Editing a nanobody against RecX

The target is the regulatory protein RecX from Bacillota, possibly a single domain of it: MEKYEPLTLEQINILLKCYYLKRYTKVAMTENISADKVKRIKENAFRSIRLAYSKSYMQGKRFDGKAVLQHMAERCGITDEELTAIFDDYIAEGLASENKRYWERIKKKGNIPTAAELLDFIYDKFEVDIEGFIG

The starting nanobody, numbered sequentially along its chain, is: QVQLVESGGGLVQAGGSLRLSCAASGSIFRHNVMGWYRQAPGKQRELVATITSAGITKYADSVKGRFTISRDNAKNTVYLQMNSLKPEDTAVYYCRHAGIRGGRVAAYWGQGTQVTVSS

Predicted complex (target, then binder):
């Protein structure tokens, strides 16, 4: 996986909150940042997703959450196992929150979503699924 | 800046036990993993055990059932209880702290503590 910048945890966090809070102003309040900044982070994240898909398609490789996880770990200078553990902790926090039902929708099998499933959801589904949700 | 202070290493006979501690201080990221790696002379540094701030653990096959990792989040301290020690466990043991917040990687190593297991 060559040359694309993976999403940051900040970008992933903002995208997920846009998904279940529905309004830039609610996300802005929750994150203690401006609604304009929420919008800019979301738009930059979508640009990064589209670029990642473009590069993967040109190389004829399957683009999925496992591949993204491996690429993120490489770019961050940590192991796949360490990054997975950090995502597992983040997912556990979401499942313990009032937004549990939205986090549970991410899983494909088992009782809880995996890091790879979260990244599948963000990269594969999100732009298409959220096109009309932003007010 | 995270500082890692390791303690508890030493010399022990085969079959014995040691408990390593690693206290983390400074700017601690909420979503993090701490753990222990070891390096014997002439070998590559290898994973021993990790634990997340939520308590999720992982062990290398070579230590599973003999070593137990735990953490005290209030003290930001991770522990490695090493039982049934073998001469093959002789190594410098390094504490590691890794986390991501806001897209930045913050990974740190301790200075290392020697564990020597005699026959």
């Amino acid at each position: 996986m060559e040359k694309y910048e993976p999403l940051t945890l900040e970008q992933i966090n903002i995208l997920l909150k846009c998904y279940y809070l529905k309004r830039y102003t609610k996300v802005a309040m929750t994150e203690n940042i401006s609604a304009d900044k929420v919008k800019r982070i979301k738009e930059n994240a979508f640009r990064s997703i589209r670029l990642a898909y473009s590069k993967s398609y040109m190389q004829g490789k399957r683009f999925d959450g496992k591949a993204v996880l491996q690429h993120m770990a490489e770019r961050c200078g940590i192991t796949d196992e360490e990054l997975t553990a950090i995502f597992d902790d983040y997912i556990a926090e979401g499942l313990a929150s009032e937004n549990k039902r939205y986090w549970e929708r991410i899983k494909k099998k088992g009782n809880i979503p995996t890091a790879a499933e979260l990244l599948d959801f963000i990269y594969d589904k999100f732009e298409v699924d959220i096109e009309g949700f932003i007010g | 800046q995270v500082q890692l202070v390791e303690s508890g290493g030493g010399l022990v006979q085969a079959g014995g036990s040691l408990r390593l501690s690693c206290a983390a201080s400074g700017s601690i990221f909420r979503h993090n993993v701490m753990g222990w790696y070891r390096q014997a002379p002439g070998k590559q540094r290898e994973l021993v055990a990790t634990i997340t701030s939520a308590g999720i653990t992982k062990y290398a096959d070579s230590v599973k059932g003999r070593f137990t990792i735990s953490r005290d989040n209030a003290k930001n301290t991770v522990y490695l209880q090493m039982n049934s020690l073998k001469p093959e466990d002789t190594a410098v043991y390094y504490c590691r702290h890794a986390g991501i917040r806001g897209g930045r990687v913050a990974a740190y190593w301790g200075q290392g503590t020697q564990v020597t297991v005699s026959s």

Every structure here is a model, and every verdict on binding comes from a computed score, not an experiment.

We begin with T52D in CDR2, and computed binding goes down. The binder's T52 rests against target A85, whereas the aspartate version has no reliable placement on RecX. A negative charge so near the target's D89 is plausibly unwelcome. The starting design remains the current lead.

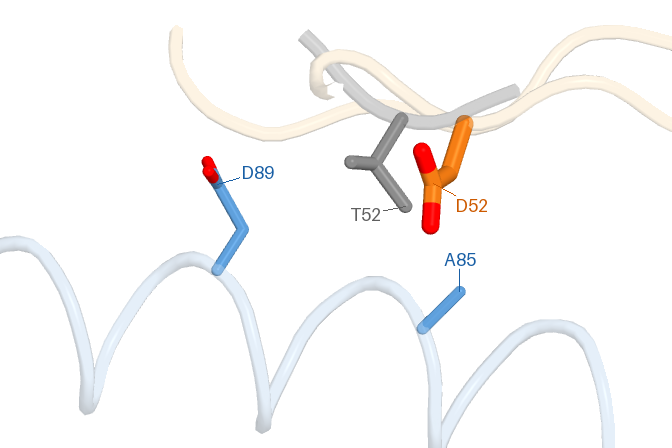
T52D beside target A85 and D89, with the old side chain gray, the new one orange and target residues blue. Here and below, any dashes link polar atoms that lie close in one sampled model; the description keeps to bonds found in a majority of the models.

The next candidate, V33I+A98P+G99R+G103S, is far inferior by the score. In the current lead, V33 of CDR1 lies against target E82 and A85, while the three CDR3 residues only graze the target. The variant finds no convincing position. Extra bulk or a stiffened loop could be responsible, but we cannot separate the edits, and none is kept.

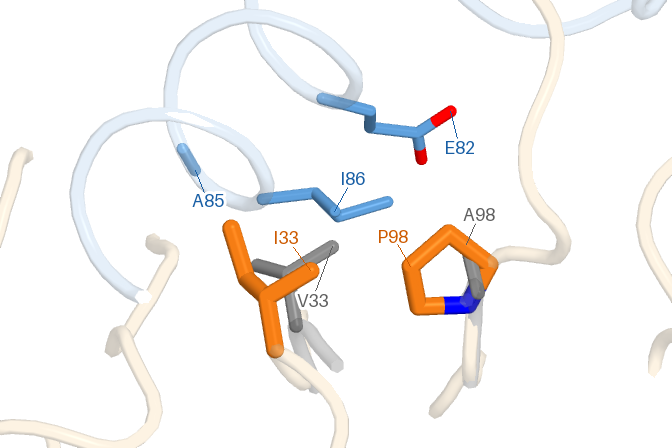
V33I and A98P laid onto the earlier pose, near target E82, A85 and I86.

With H31Y+V33G+S53G+R96K, computed binding falls sharply. The binder's H31 in CDR1 hydrogen-bonds to target D89 and E93, S53 in CDR2 hydrogen-bonds to D89, and R96 in CDR3 forms a salt bridge with E82. Altering all these and removing the V33 side chain leaves the binding mode uncertain, so we drop the set.

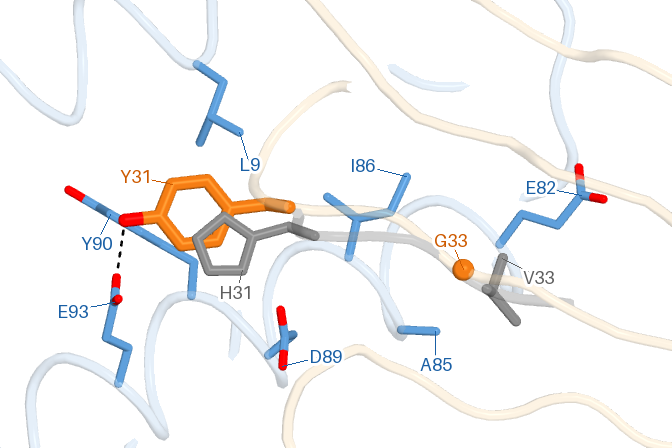
H31Y and V33G with target E82, A85, I86, D89, Y90 and E93.

R30H+V33M+K58N+A98K is predicted to be very damaging. It replaces the CDR1 arginine that pairs with target E93, lengthens V33, and changes two lightly engaged residues, K58 in CDR2 near target E81 and A98 near target E82 and I86. No dependable complex emerges to show which edit matters, and the current lead stands.

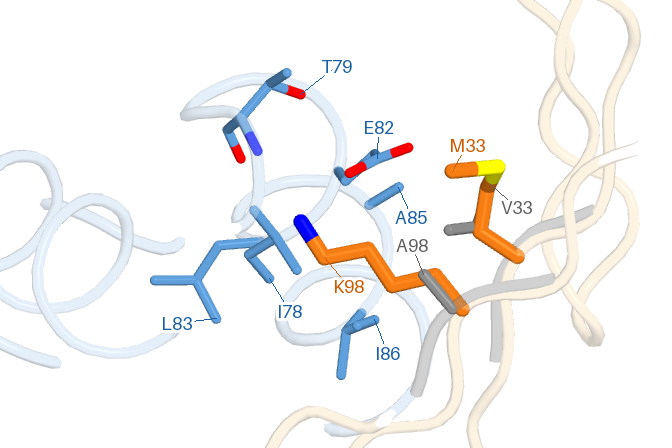
V33M and A98K laid onto the earlier pose, near target I78, E82, A85 and I86.

Now take N32T+A98V, for which computed binding goes up. Binder position 32 in CDR1 stays marginal, brushing target D89. At position 98, however, the alanine that hardly reached RecX becomes a valine nestled against target I78 and E82. That added packing is the likelier explanation, although neither edit is tested alone. Both enter the current lead.

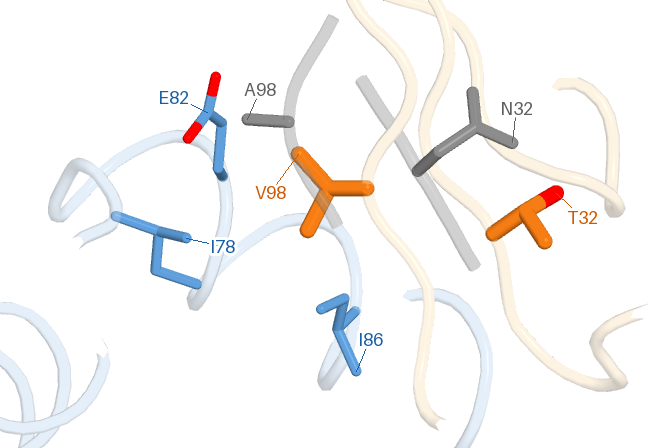
A98V and N32T with target I78, E82 and I86.

V33K+A54F is inferior by the score. The binder's V33, now against target A85 and I86, becomes a lysine that touches E82 and A85 without forming a salt bridge. In CDR2, F54 keeps the backbone hydrogen bond to target D89 and spreads over target A92, E93 and A96. Perhaps that broader contact cannot pay for putting a charge where valine met nonpolar surface. We keep neither edit.

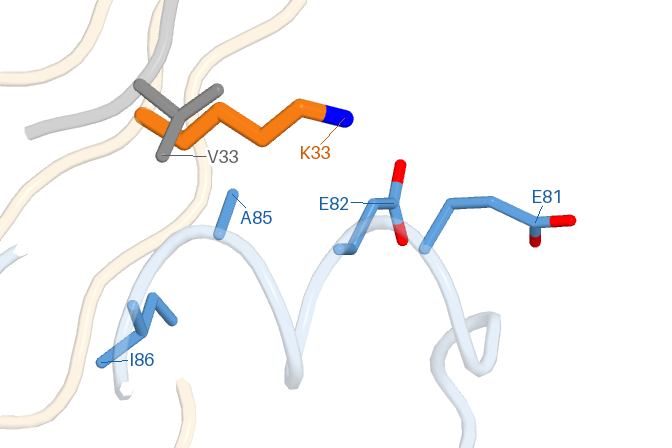
V33K with target E81, E82, A85 and I86.

I100Q in CDR3 is predicted to be tolerated, with little change. The isoleucine's contact with target I86 gives way to glutamine touching target L9 and hydrogen-bonding to Y90. Meanwhile, the binder's R30 gains a salt bridge to target E31 but approaches the positive K17. Gains and losses seem to cancel, and I100 stays.

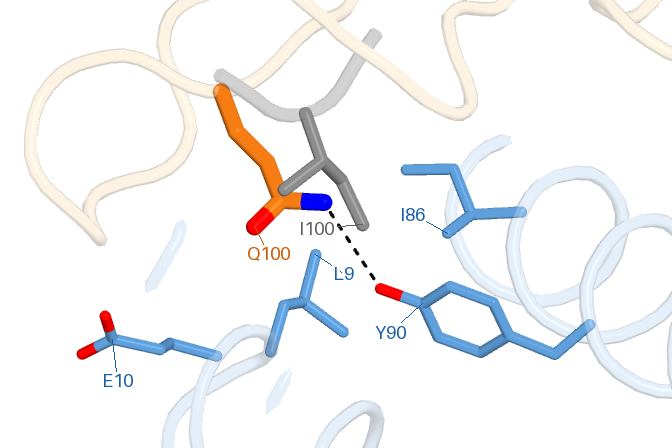
I100Q with target L9, E10, I86 and Y90.

For S53F, computed binding is about level. In the current lead, binder position 53 hydrogen-bonds to target D89 through its backbone, which phenylalanine does just as serine does. The ring adds no steady contact, and serine is retained.

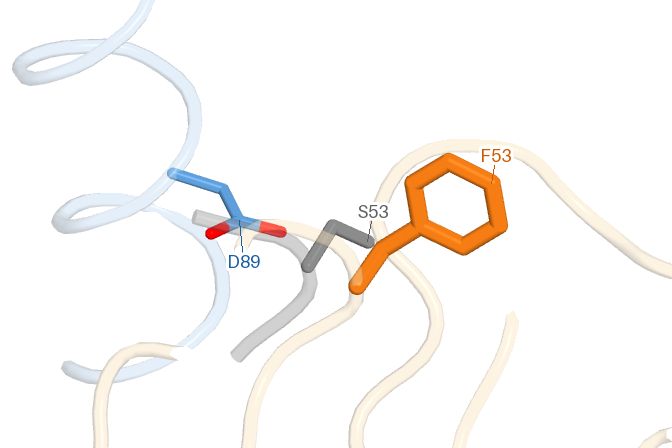
S53F beside target D89.

H31R is predicted to be advantageous. The binder's histidine lies on target Y90 and hydrogen-bonds to E93. Arginine keeps the Y90 contact and forms salt bridges with both D89 and E93. Its long, positively charged side chain appears to suit this acidic stretch of helix well enough to outweigh the nearby target K17. R31 joins the current lead.

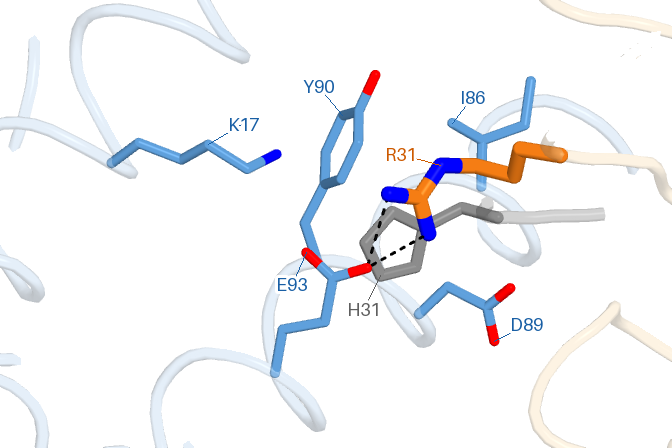
H31R with target K17, I86, D89, Y90 and E93.

R96E sends computed binding steeply down. The binder's R96 both lies against target E82 and pairs with its charge. Glutamate would set negative against negative, which likely explains why the model can no longer place the nanobody with confidence. This single edit gives direct evidence that the position matters, and arginine stays.

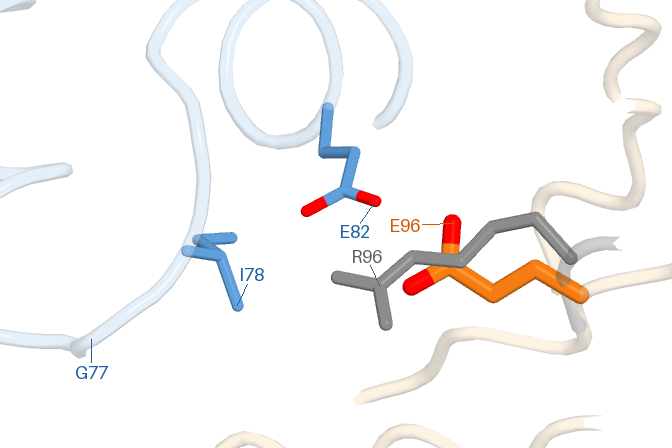
R96E with target G77, I78 and E82.

The candidate R31K+R96N+I100L+V105H ranks far below the current lead by the score. Both salt-bridging arginines change, as do the CDR3 residues I100, against target I86, and V105, against target C76 and I78. No trustworthy arrangement results. Losing the charge at position 96 is a reasonable suspect, but the other edits may contribute, and all are discarded.

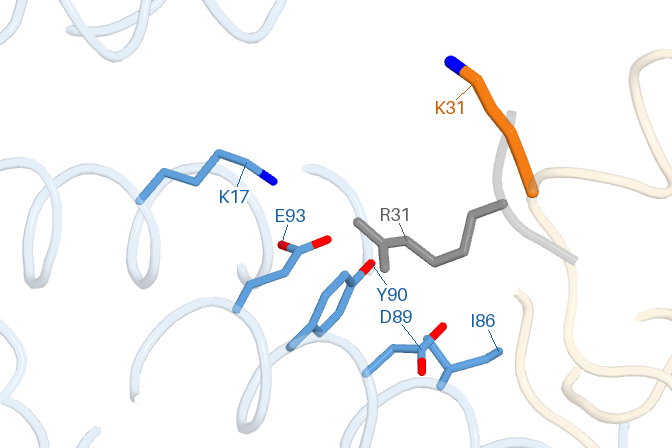
R31K laid onto the earlier pose, with target K17, I86, D89, Y90 and E93.

With R31I, computed binding drops. The salt bridges to target D89 and E93 disappear, along with the packing on Y90, and isoleucine makes no lasting contact. Taken with histidine and arginine, this suggests that binder position 31 benefits from a polar group able to reach those acids. We retain R31.

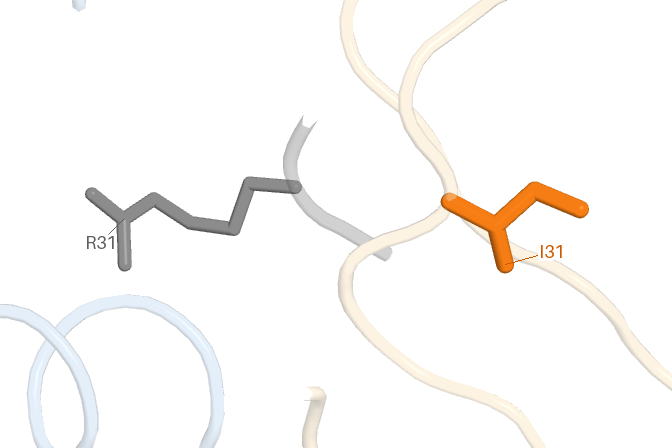
R31I, with the old binder laid onto the new pose and no target residue close enough to draw.

I56S+R96K is far inferior by the score. In CDR2, serine loses the contact that I56 makes with target D88, while K96 still forms a salt bridge with target E82. Elsewhere, the binder's R31 lets go of target D89 and V33 leaves A85, although R30 picks up E93. So keeping the charge at position 96 is not enough to protect this pair of edits. Either could be shifting the fit, and neither is kept.

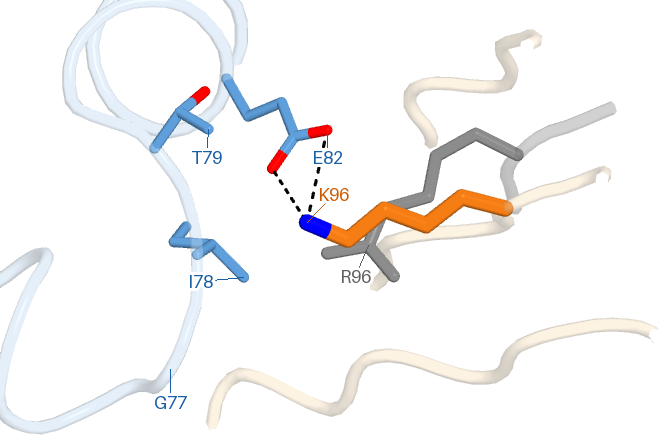
R96K with target G77, I78, T79 and E82.

G103I in CDR3 leaves computed binding essentially unchanged. Glycine skims target L9 and E10, and isoleucine settles against E10. A nonpolar side chain on a charged residue may simply offer little, and glycine remains.

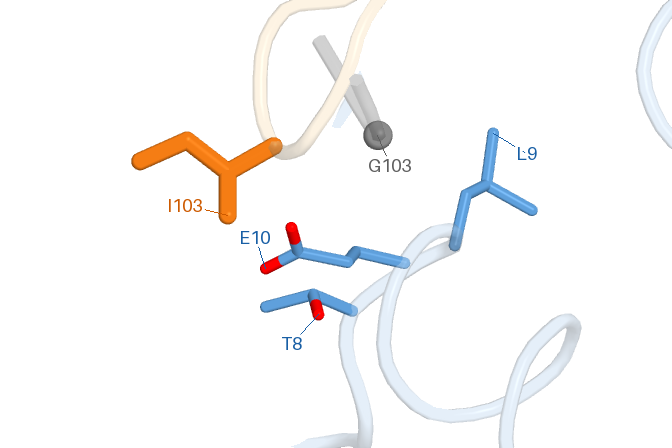
G103I with target T8, L9 and E10.

V33P+R96G is predicted to be severely damaging. Glycine removes the binder side chain that pairs with target E82, and proline constrains the backbone where valine meets target A85 and I86. The nanobody has no well-defined position on RecX. This fits the other results at position 96, though proline's share is unknown, and the current lead holds.

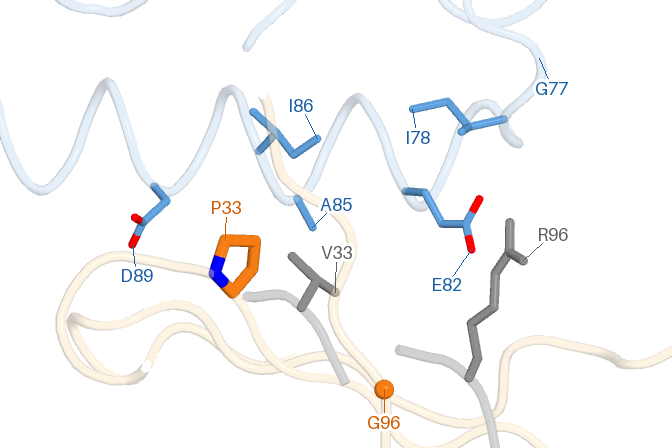
V33P and R96G with target I78, E82, A85, I86 and D89.

I100V+G102Y+G103P+R104D, all in CDR3, is superior by the score. V100 keeps the contact with target I86 and adds L9. Where G102 only brushed target E10, tyrosine lies across L9, E10 and N13 and hydrogen-bonds to N13. P103, replacing another loosely engaged glycine, rests on target T8, with backbone hydrogen bonds to the backbones of L9 and E10.

The binder's R104 had no stable partner, but D104 touches target T8 and C76, hydrogen-bonds to the L9 backbone and forms a salt bridge with R75. Elsewhere, the binder's S53 loses its bond to target D89, and R31 is no longer close to target K17. The loop seems to gain a second foothold, perhaps steadied by proline, though no edit can be credited alone. All four are carried forward.

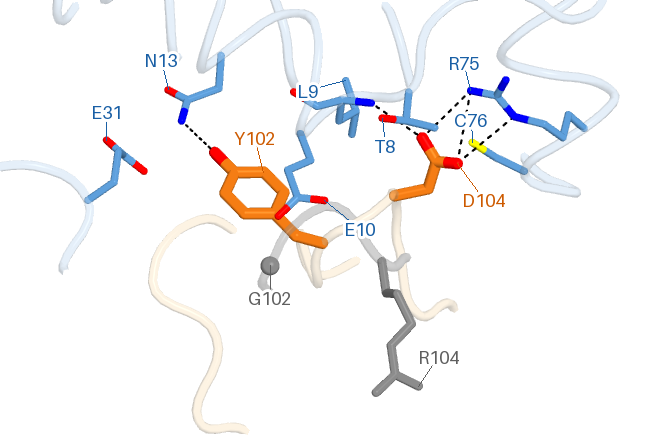
G102Y and R104D with target T8, L9, E10, N13, R75 and C76.

This candidate is the best overall, with a confidently modelled interface and predicted binding far above the start. It carries H31R+N32T+A98V+I100V+G102Y+G103P+R104D, and its sequence is: QVQLVESGGGLVQAGGSLRLSCAASGSIFRRTVMGWYRQAPGKQRELVATITSAGITKYADSVKGRFTISRDNAKNTVYLQMNSLKPEDTAVYYCRHVGVRYPDVAAYWGQGTQVTVSS

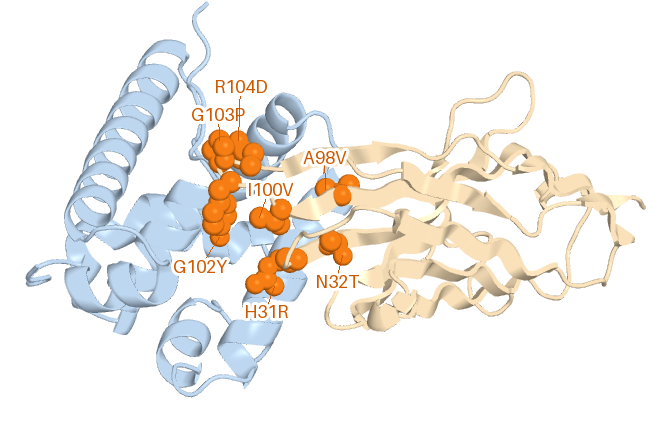
The whole final complex, with the target pale blue, the binder pale orange and side chains that differ from the start as orange spheres.

So what does RecX want from a binder? The predictions favor positive charge along its acidic helix, with the binder's R96 against target E82 and R31 against target D89 and E93. These positions have the clearest support from single edits. In the final model, the binder's framework Y37 also hydrogen-bonds to target T79 and E82, T52 and the A54 backbone bond to target D89, and I56 and K58 engage target D88.

Between these polar anchors, the models favor compact nonpolar side chains, with valines at binder positions 33, 98, 100 and 105 covering target L9, C76, I78, A85 and I86. Around target T8 to N13 and R75, they favor the binder's Y102, P103 and D104 as a group, combining an aromatic ring, backbone bonding and an acid placed beside a target arginine.

The predictions argue against acids at binder positions 52 and 96 and against isoleucine at 31. Every candidate that replaces R96 or V33 scores lower, although V33 is never changed alone. Simply adding bulk, as with S53F or G103I, brings no computed gain.